# Fitting a minibinder to an ArsC family transcriptional regulator

The chemical problem at this site is how to cover a mixed surface. The target, a bacterial ArsC family transcriptional regulator, presents helices on which alanine, proline and branched hydrocarbon side chains lie among glutamate, aspartate and arginine. An 84-residue minibinder has to accommodate both kinds of chemistry with the side chains of a four-stranded sheet and a trailing loop.

Target sequence: MSKVQILSYSGCSTCKKALKWLGERGVDVAVRPIVDEPPTAEELARWIPASGLPVRRWLNTSGQSYRALGKARVDAASDAEVARWLTEDGKLVKRPVLVKGSRVLVGFREDDYAALFG

Starting binder: GKYKFYFFLLLTKSGKYRIYWAWLNAETKELGYAASKKTYSKKEAEKVVKEMQKEIAKKAKKKGIEVLSFEVEVDDVPNGNEND

The structures are all computed, and every binding outcome is inferred from them without any measurement. Each design puts one mutation into the binder and is compared with the parent, meaning the best design up to that point.

## Strand 1 and the outskirts of the interface

Modeling suggests that with Phe8Asn the binder gains a great deal of affinity. In strand 1, the phenylalanine lies against the target's Arg46, Pro49 and Ala50. Asparagine keeps Pro49 and Ala50 but leaves the arginine, and the binder's Leu10 comes off Ala50. Since the gain comes with less contact, my inference is that the ring is too bulky for this spot. This design becomes the parent.

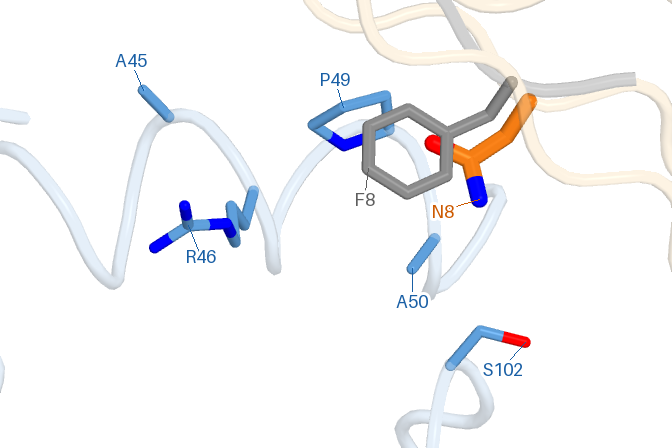
Phe8Asn near the target's Arg46, Pro49 and Ala50, with the old side chain in gray, the new one in orange and target residues in blue. These views use one predicted model apiece and draw its polar contacts as dashes; the description keeps to bonds found in a majority of the models.

The binder with Val77Ile is expected to bind about as avidly as the parent. This loop valine rests on the target's Ala115, and the larger isoleucine also reaches Leu116. The extra hydrophobic contact brings no evident benefit, so valine stays.

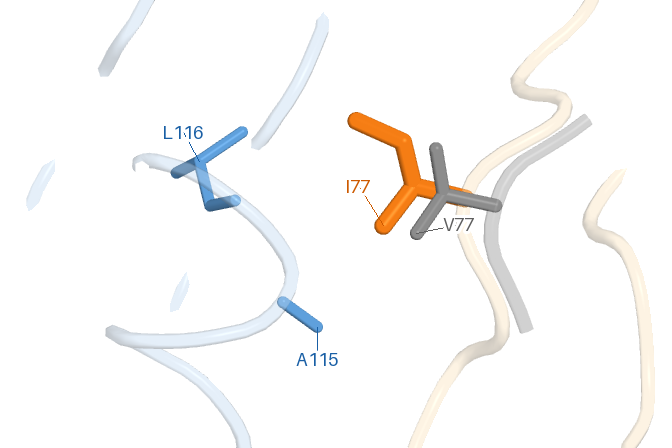
Val77Ile beside the target's Ala115 and Leu116.

After Glu51Lys, the binder is predicted to bind as before. The position is in the binder's helix, where neither side chain keeps up any contact with the target. That probably explains why a full charge reversal goes unnoticed, and the parent is unchanged.

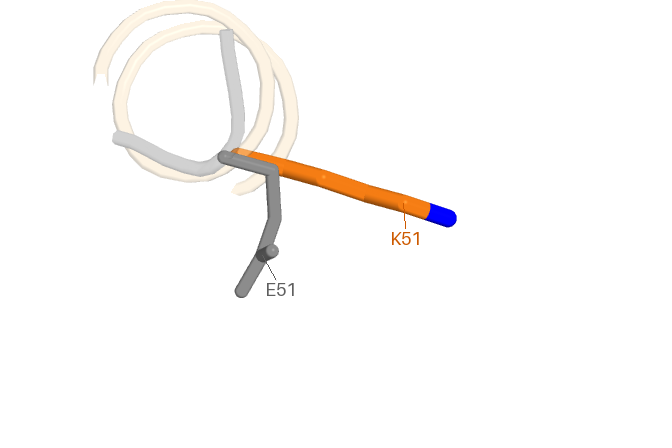
Glu51Lys, with no target residue close enough to be drawn.

Consider Asn81His, which leaves predicted affinity about level with the parent's. In the binder's tail, asparagine hydrogen-bonds to the backbone of the target's Ser51 and touches Leu53. Histidine keeps only the Leu53 contact, suggesting that the hydrogen bond is worth little. Asparagine is retained.

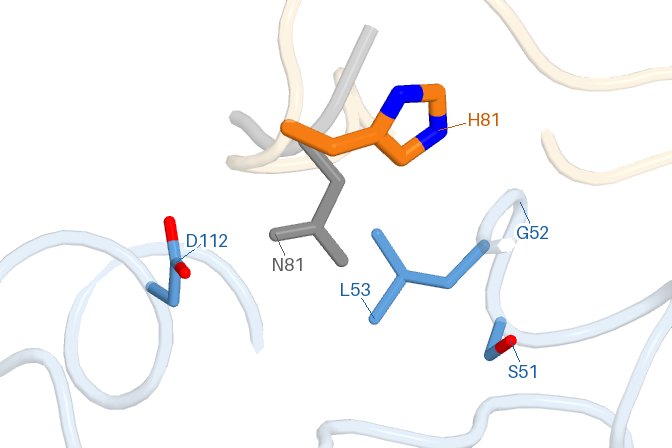
Asn81His near the target's Ser51, Gly52, Leu53 and Asp112.

## The sheet over the target's Ala45 and Arg46

Ala22Leu makes a much worse binder in the models. The alanine's methyl group, on strand 2, sits against the target's Ala45 and Pro49. With leucine, the prediction fails to settle on a reliable complex, so there are no new contacts to read. The likely cause is that a branched, longer side chain cannot fit where sheet and helix come so close. Alanine stays.

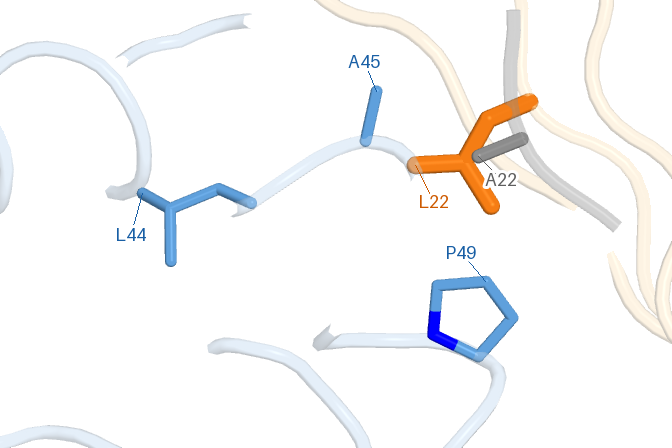
Ala22Leu facing the target's Leu44, Ala45 and Pro49.

With Tyr6Ala, modeling points to a loss of affinity. The strand 1 tyrosine covers the target's Ala45 and Arg46, whereas alanine only grazes those residues and Pro49. Elsewhere, the binder's Glu71 loses its salt bridge to Arg46, and its Lys29 gains one to the target's Glu42. A methyl group seems too short to fill this space, and the mutation is dropped.

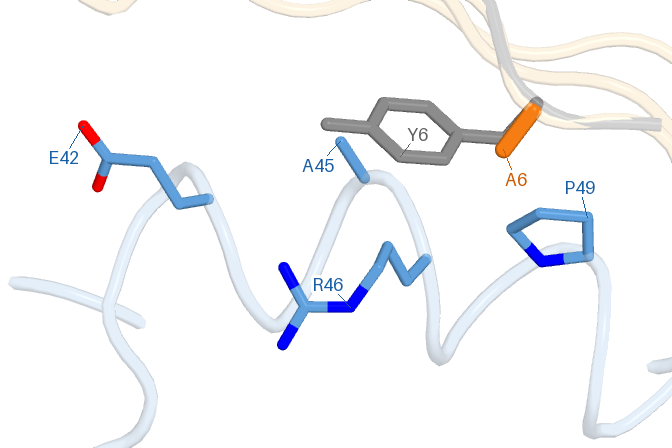
Tyr6Ala near the target's Glu42, Ala45, Arg46 and Pro49.

The Asn8Tyr design is expected to bind far less avidly than the parent. Tyrosine keeps the target's Pro49 and Ala50, lies along Arg46 and even hydrogen-bonds to that arginine's backbone. But the binder's Ala22 loses Pro49, and its Val77 loses the target's Ala115. As with phenylalanine, a ring here may prop the surfaces apart, at a cost the new hydrogen bond cannot repay. Asparagine remains.

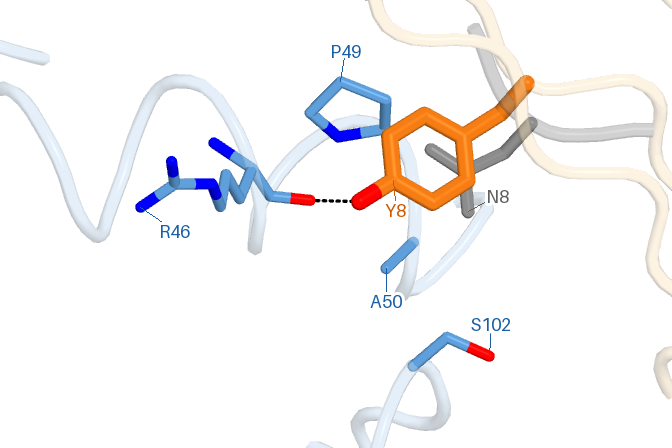
Asn8Tyr beside the target's Arg46, Pro49, Ala50 and Ser102.

After Glu71Arg, predicted binding is about the same. On strand 4, a salt bridge to the target's Arg46 gives way to two positive charges near each other, while the binder's Gly80 picks up a backbone hydrogen bond to the target's Arg109. Either these changes offset one another or the ion pair contributes little, as is common when water can reach it. The parent keeps glutamate.

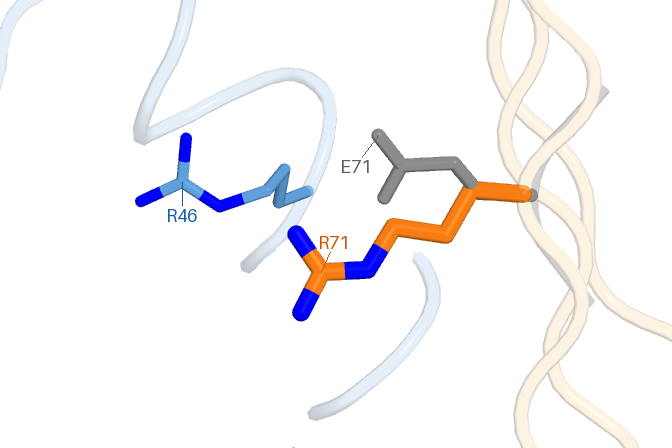
Glu71Arg next to the target's Arg46.

## The tail and the first two strands

Take Asn81Ala, for which computed affinity is neither appreciably raised nor lowered. Like histidine, alanine gives up the hydrogen bond to the target's Ser51 backbone while still touching Leu53. Three quite different side chains perform alike, so this tail position appears permissive. The mutation is not carried forward.

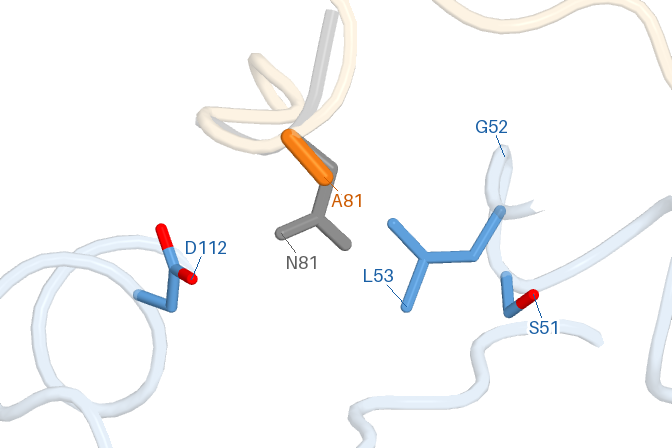
Asn81Ala near the target's Ser51, Gly52, Leu53 and Asp112.

Leu24Arg gives what is predicted to be a far poorer binder. The strand 2 leucine rests on the target's Ala41 and Glu42. Arginine might look like a partner for that glutamate, but no dependable binding arrangement emerges. Perhaps the position needs compact nonpolar packing and cannot house a long, charged side chain. Leucine is kept.

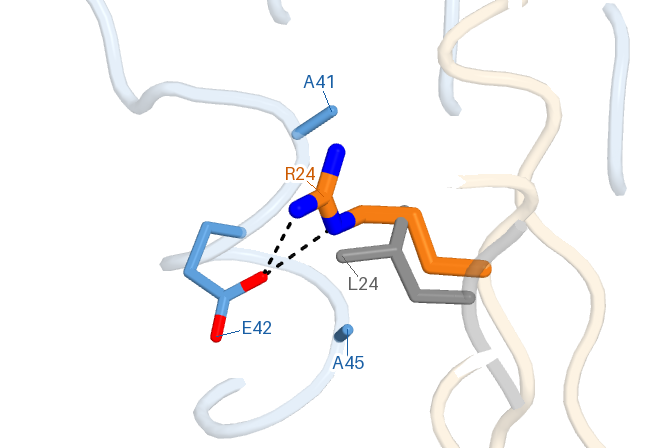
Leu24Arg beside the target's Ala41, Glu42 and Ala45.

Modeling suggests that Glu82Asp increases affinity. Neither acid has a lasting target contact from this tail position, so the visible changes are all elsewhere. The binder's Leu10 now meets the target's Arg103, and its Val77 reaches Leu116. The binder's Asp75 trades a salt bridge with Arg103 for a hydrogen bond to the target's Ser102, and its Asn81 loses the bond to Ser51. The tail may be settling differently, but these contacts do not clearly explain the gain. This is the new parent, carrying Phe8Asn and Glu82Asp.

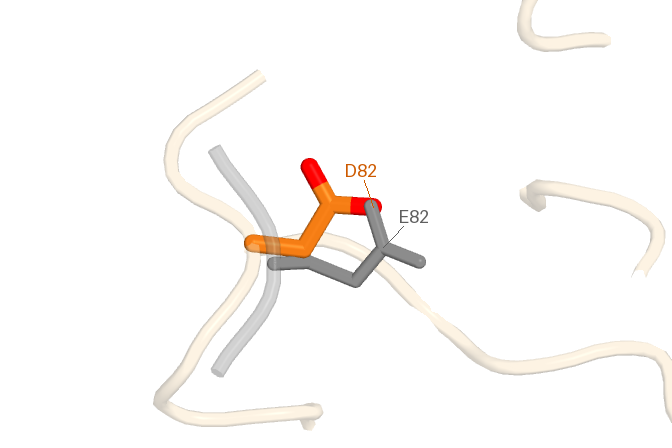
Glu82Asp, with no target residue near enough to appear.

With Asn8Pro, the binder is expected to hold the target much less avidly than the parent does. Proline touches the target's Pro49 but loses Ala50. Among other shifts, the binder's Leu10 moves from the target's Arg103 to Ala50, and its Tyr33 leaves Pro54. Proline lacks a backbone NH and fits poorly within a strand, so I suspect it distorts the sheet. Avoiding bulk is evidently not enough, and asparagine stays.

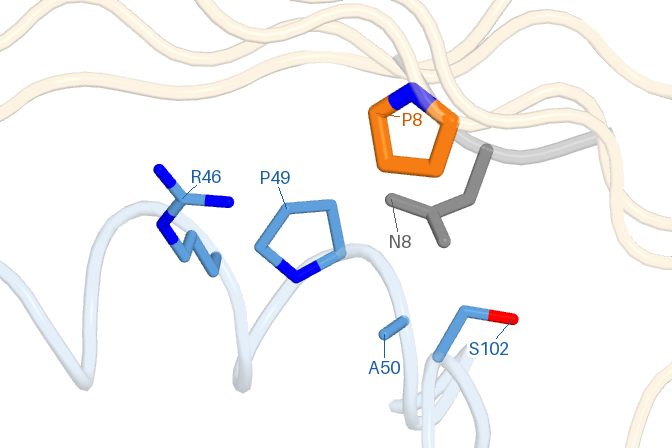
Asn8Pro near the target's Arg46, Pro49, Ala50 and Ser102.

## Strand 3 and the hydrophobic patch

After Tyr33Phe, the binder is predicted to bind more tightly. Tyrosine contacts the target's Ile48, Pro54, Val55 and Asp79, hydrogen-bonding to Asp79 and to the Val55 backbone. Phenylalanine forfeits those bonds and sits among Ile48, Pro49, Val55 and Ala83, an entirely nonpolar set. Nearby, the binder's Glu30 gains contact with the target's Ala80. Removing the hydroxyl plausibly lets the ring seat better and avoids the cost of stripping water from a polar group. Tyr33Phe joins the two earlier mutations in the parent.

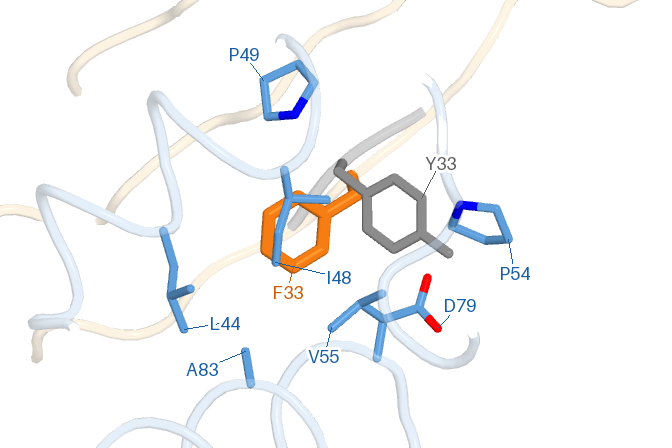
Tyr33Phe among the target's Ile48, Pro49, Pro54, Val55, Asp79 and Ala83.

Now consider Leu31Met, whose predicted affinity matches the parent's. Both side chains lie on the target's Ala41, Leu44, Ala45 and Ala83. Small additions elsewhere, including a hydrogen bond from the binder's Asn8 to the target's Ala50 backbone, make no apparent difference. A similarly sized, flexible hydrophobe seems to do the same job, and leucine is retained.

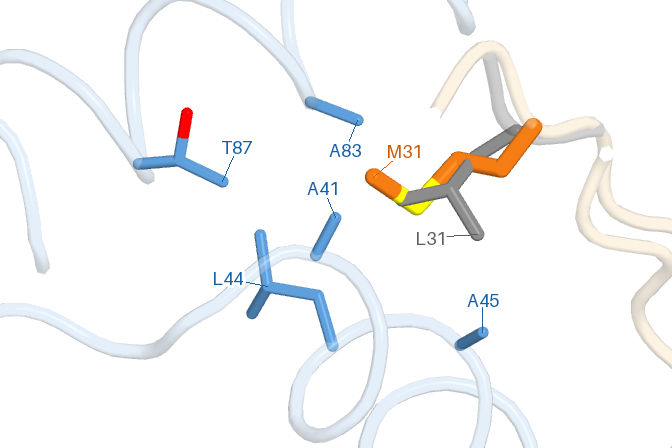
Leu31Met against the target's Ala41, Leu44, Ala45 and Ala83.

Phe33Trp is a large step down in predicted binding. Tryptophan keeps the target's Ile48, Val55 and Ala83, but exchanges Pro49 for Asp79. The effect spreads across the sheet: the binder's Asn8 leaves Pro49 and Ala50 and hydrogen-bonds to the target's Arg46, while its Lys4 loses a salt bridge to the target's Glu42. The double ring appears to be too big for the patch and to displace the binder. Phenylalanine stays.

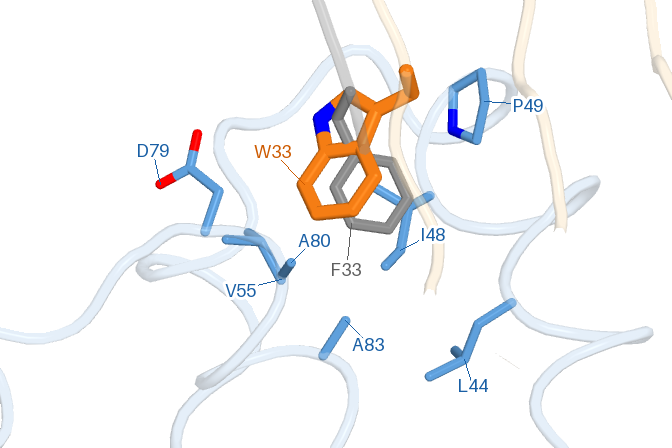
Phe33Trp near the target's Ile48, Val55, Asp79 and Ala83.

## Along the target's Ala45, Arg46 and Ser102

Modeling indicates that the binder retains its affinity with Tyr6Gln. Glutamine covers the target's Ala45 and Arg46, as tyrosine does, and also touches Pro49. The binder's Lys29 replaces Lys4 as the partner of the target's Glu42, and the bridge from its Glu71 to Arg46 disappears. That bridge is also lost with Tyr6Ala, so alanine's predicted weakness more plausibly comes from its short reach. A ring seems optional here, though the parent keeps it.

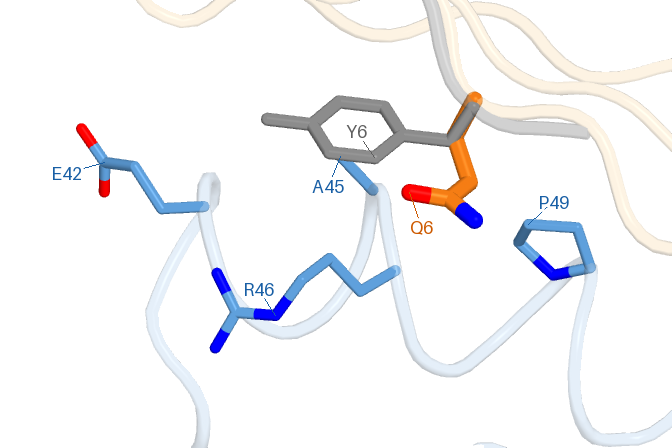
Tyr6Gln beside the target's Glu42, Ala45, Arg46 and Pro49.

The Glu73Thr design is expected to bind as avidly as the parent. In the starting design this strand 4 glutamate pairs with the target's Arg46, but in the current parent it only touches Ser102, which threonine does too. New polar links from the binder's Lys29 to the target's Glu42 and from its Asp75 to Ser102 yield no net gain. The charge looks dispensable, and the parent is unchanged.

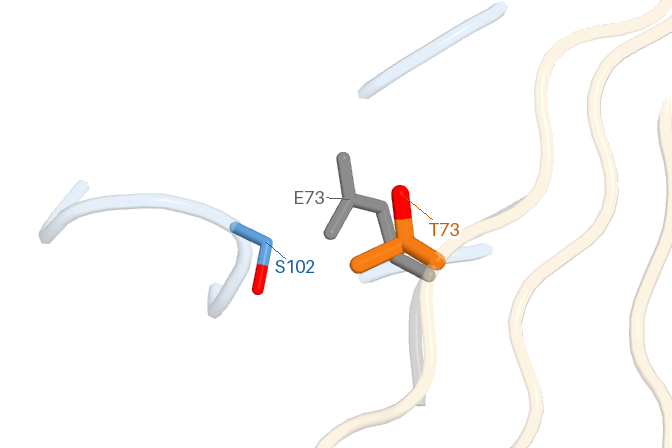
Glu73Thr next to the target's Ser102.

After Ala22Ser, the binder is predicted to bind much as before. Serine preserves the contacts with the target's Ala45 and Pro49 and adds a hydrogen bond to the Ala45 backbone, which may just repay the cost of burying a hydroxyl. Set beside Ala22Leu, this suggests that size matters more than polarity here. Alanine is kept.

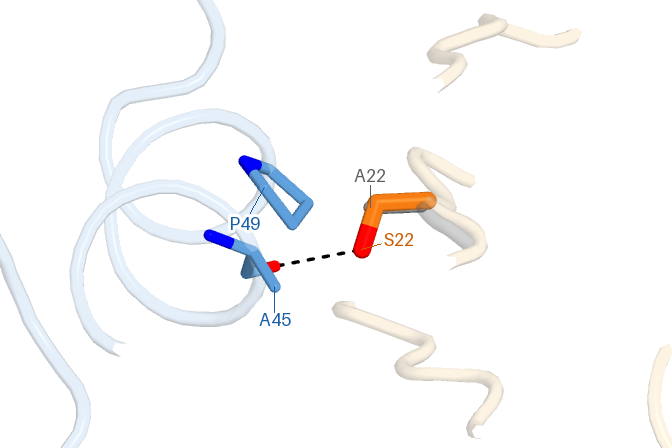
Ala22Ser facing the target's Ala45 and Pro49.

## What the target wants from a binder

The best design overall carries Phe8Asn, Tyr33Phe and Glu82Asp. It is predicted to bind far better than the starting design, and its interface is modeled with confidence.

Final binder: GKYKFYFNLLLTKSGKYRIYWAWLNAETKELGFAASKKTYSKKEAEKVVKEMQKEIAKKAKKKGIEVLSFEVEVDDVPNGNDND

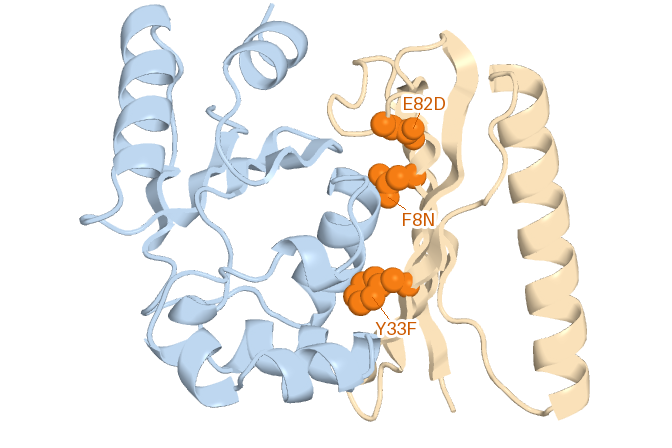
The whole final complex, with the target in pale blue, the binder in pale orange and the side chains that differ from the start as orange spheres.

The predictions favor a sheet that lies close against the target's surface around Ala45, Pro49 and Ala50. That calls for a small residue at binder position 22, alanine or serine, and a compact one at position 8, where asparagine is the best of those tried. Binder position 6 needs more reach, which tyrosine or glutamine supplies.

Beside this close fit, the models favor medium-sized hydrophobes: phenylalanine at binder position 33 against the target's Ile48, Pro49, Val55 and Ala83, leucine or methionine at binder position 31, and leucine at 24. In the tail, aspartate is preferred to glutamate at position 82, for reasons that remain unclear.

Binder positions 51, 71, 73, 77 and 81 tolerate the substitutions tried, and an extra hydrogen bond or salt bridge is a poor guide to predicted affinity. What the predictions disfavor is an aromatic ring or proline at binder position 8, alanine at 6, leucine at 22, arginine at 24 and tryptophan at 33.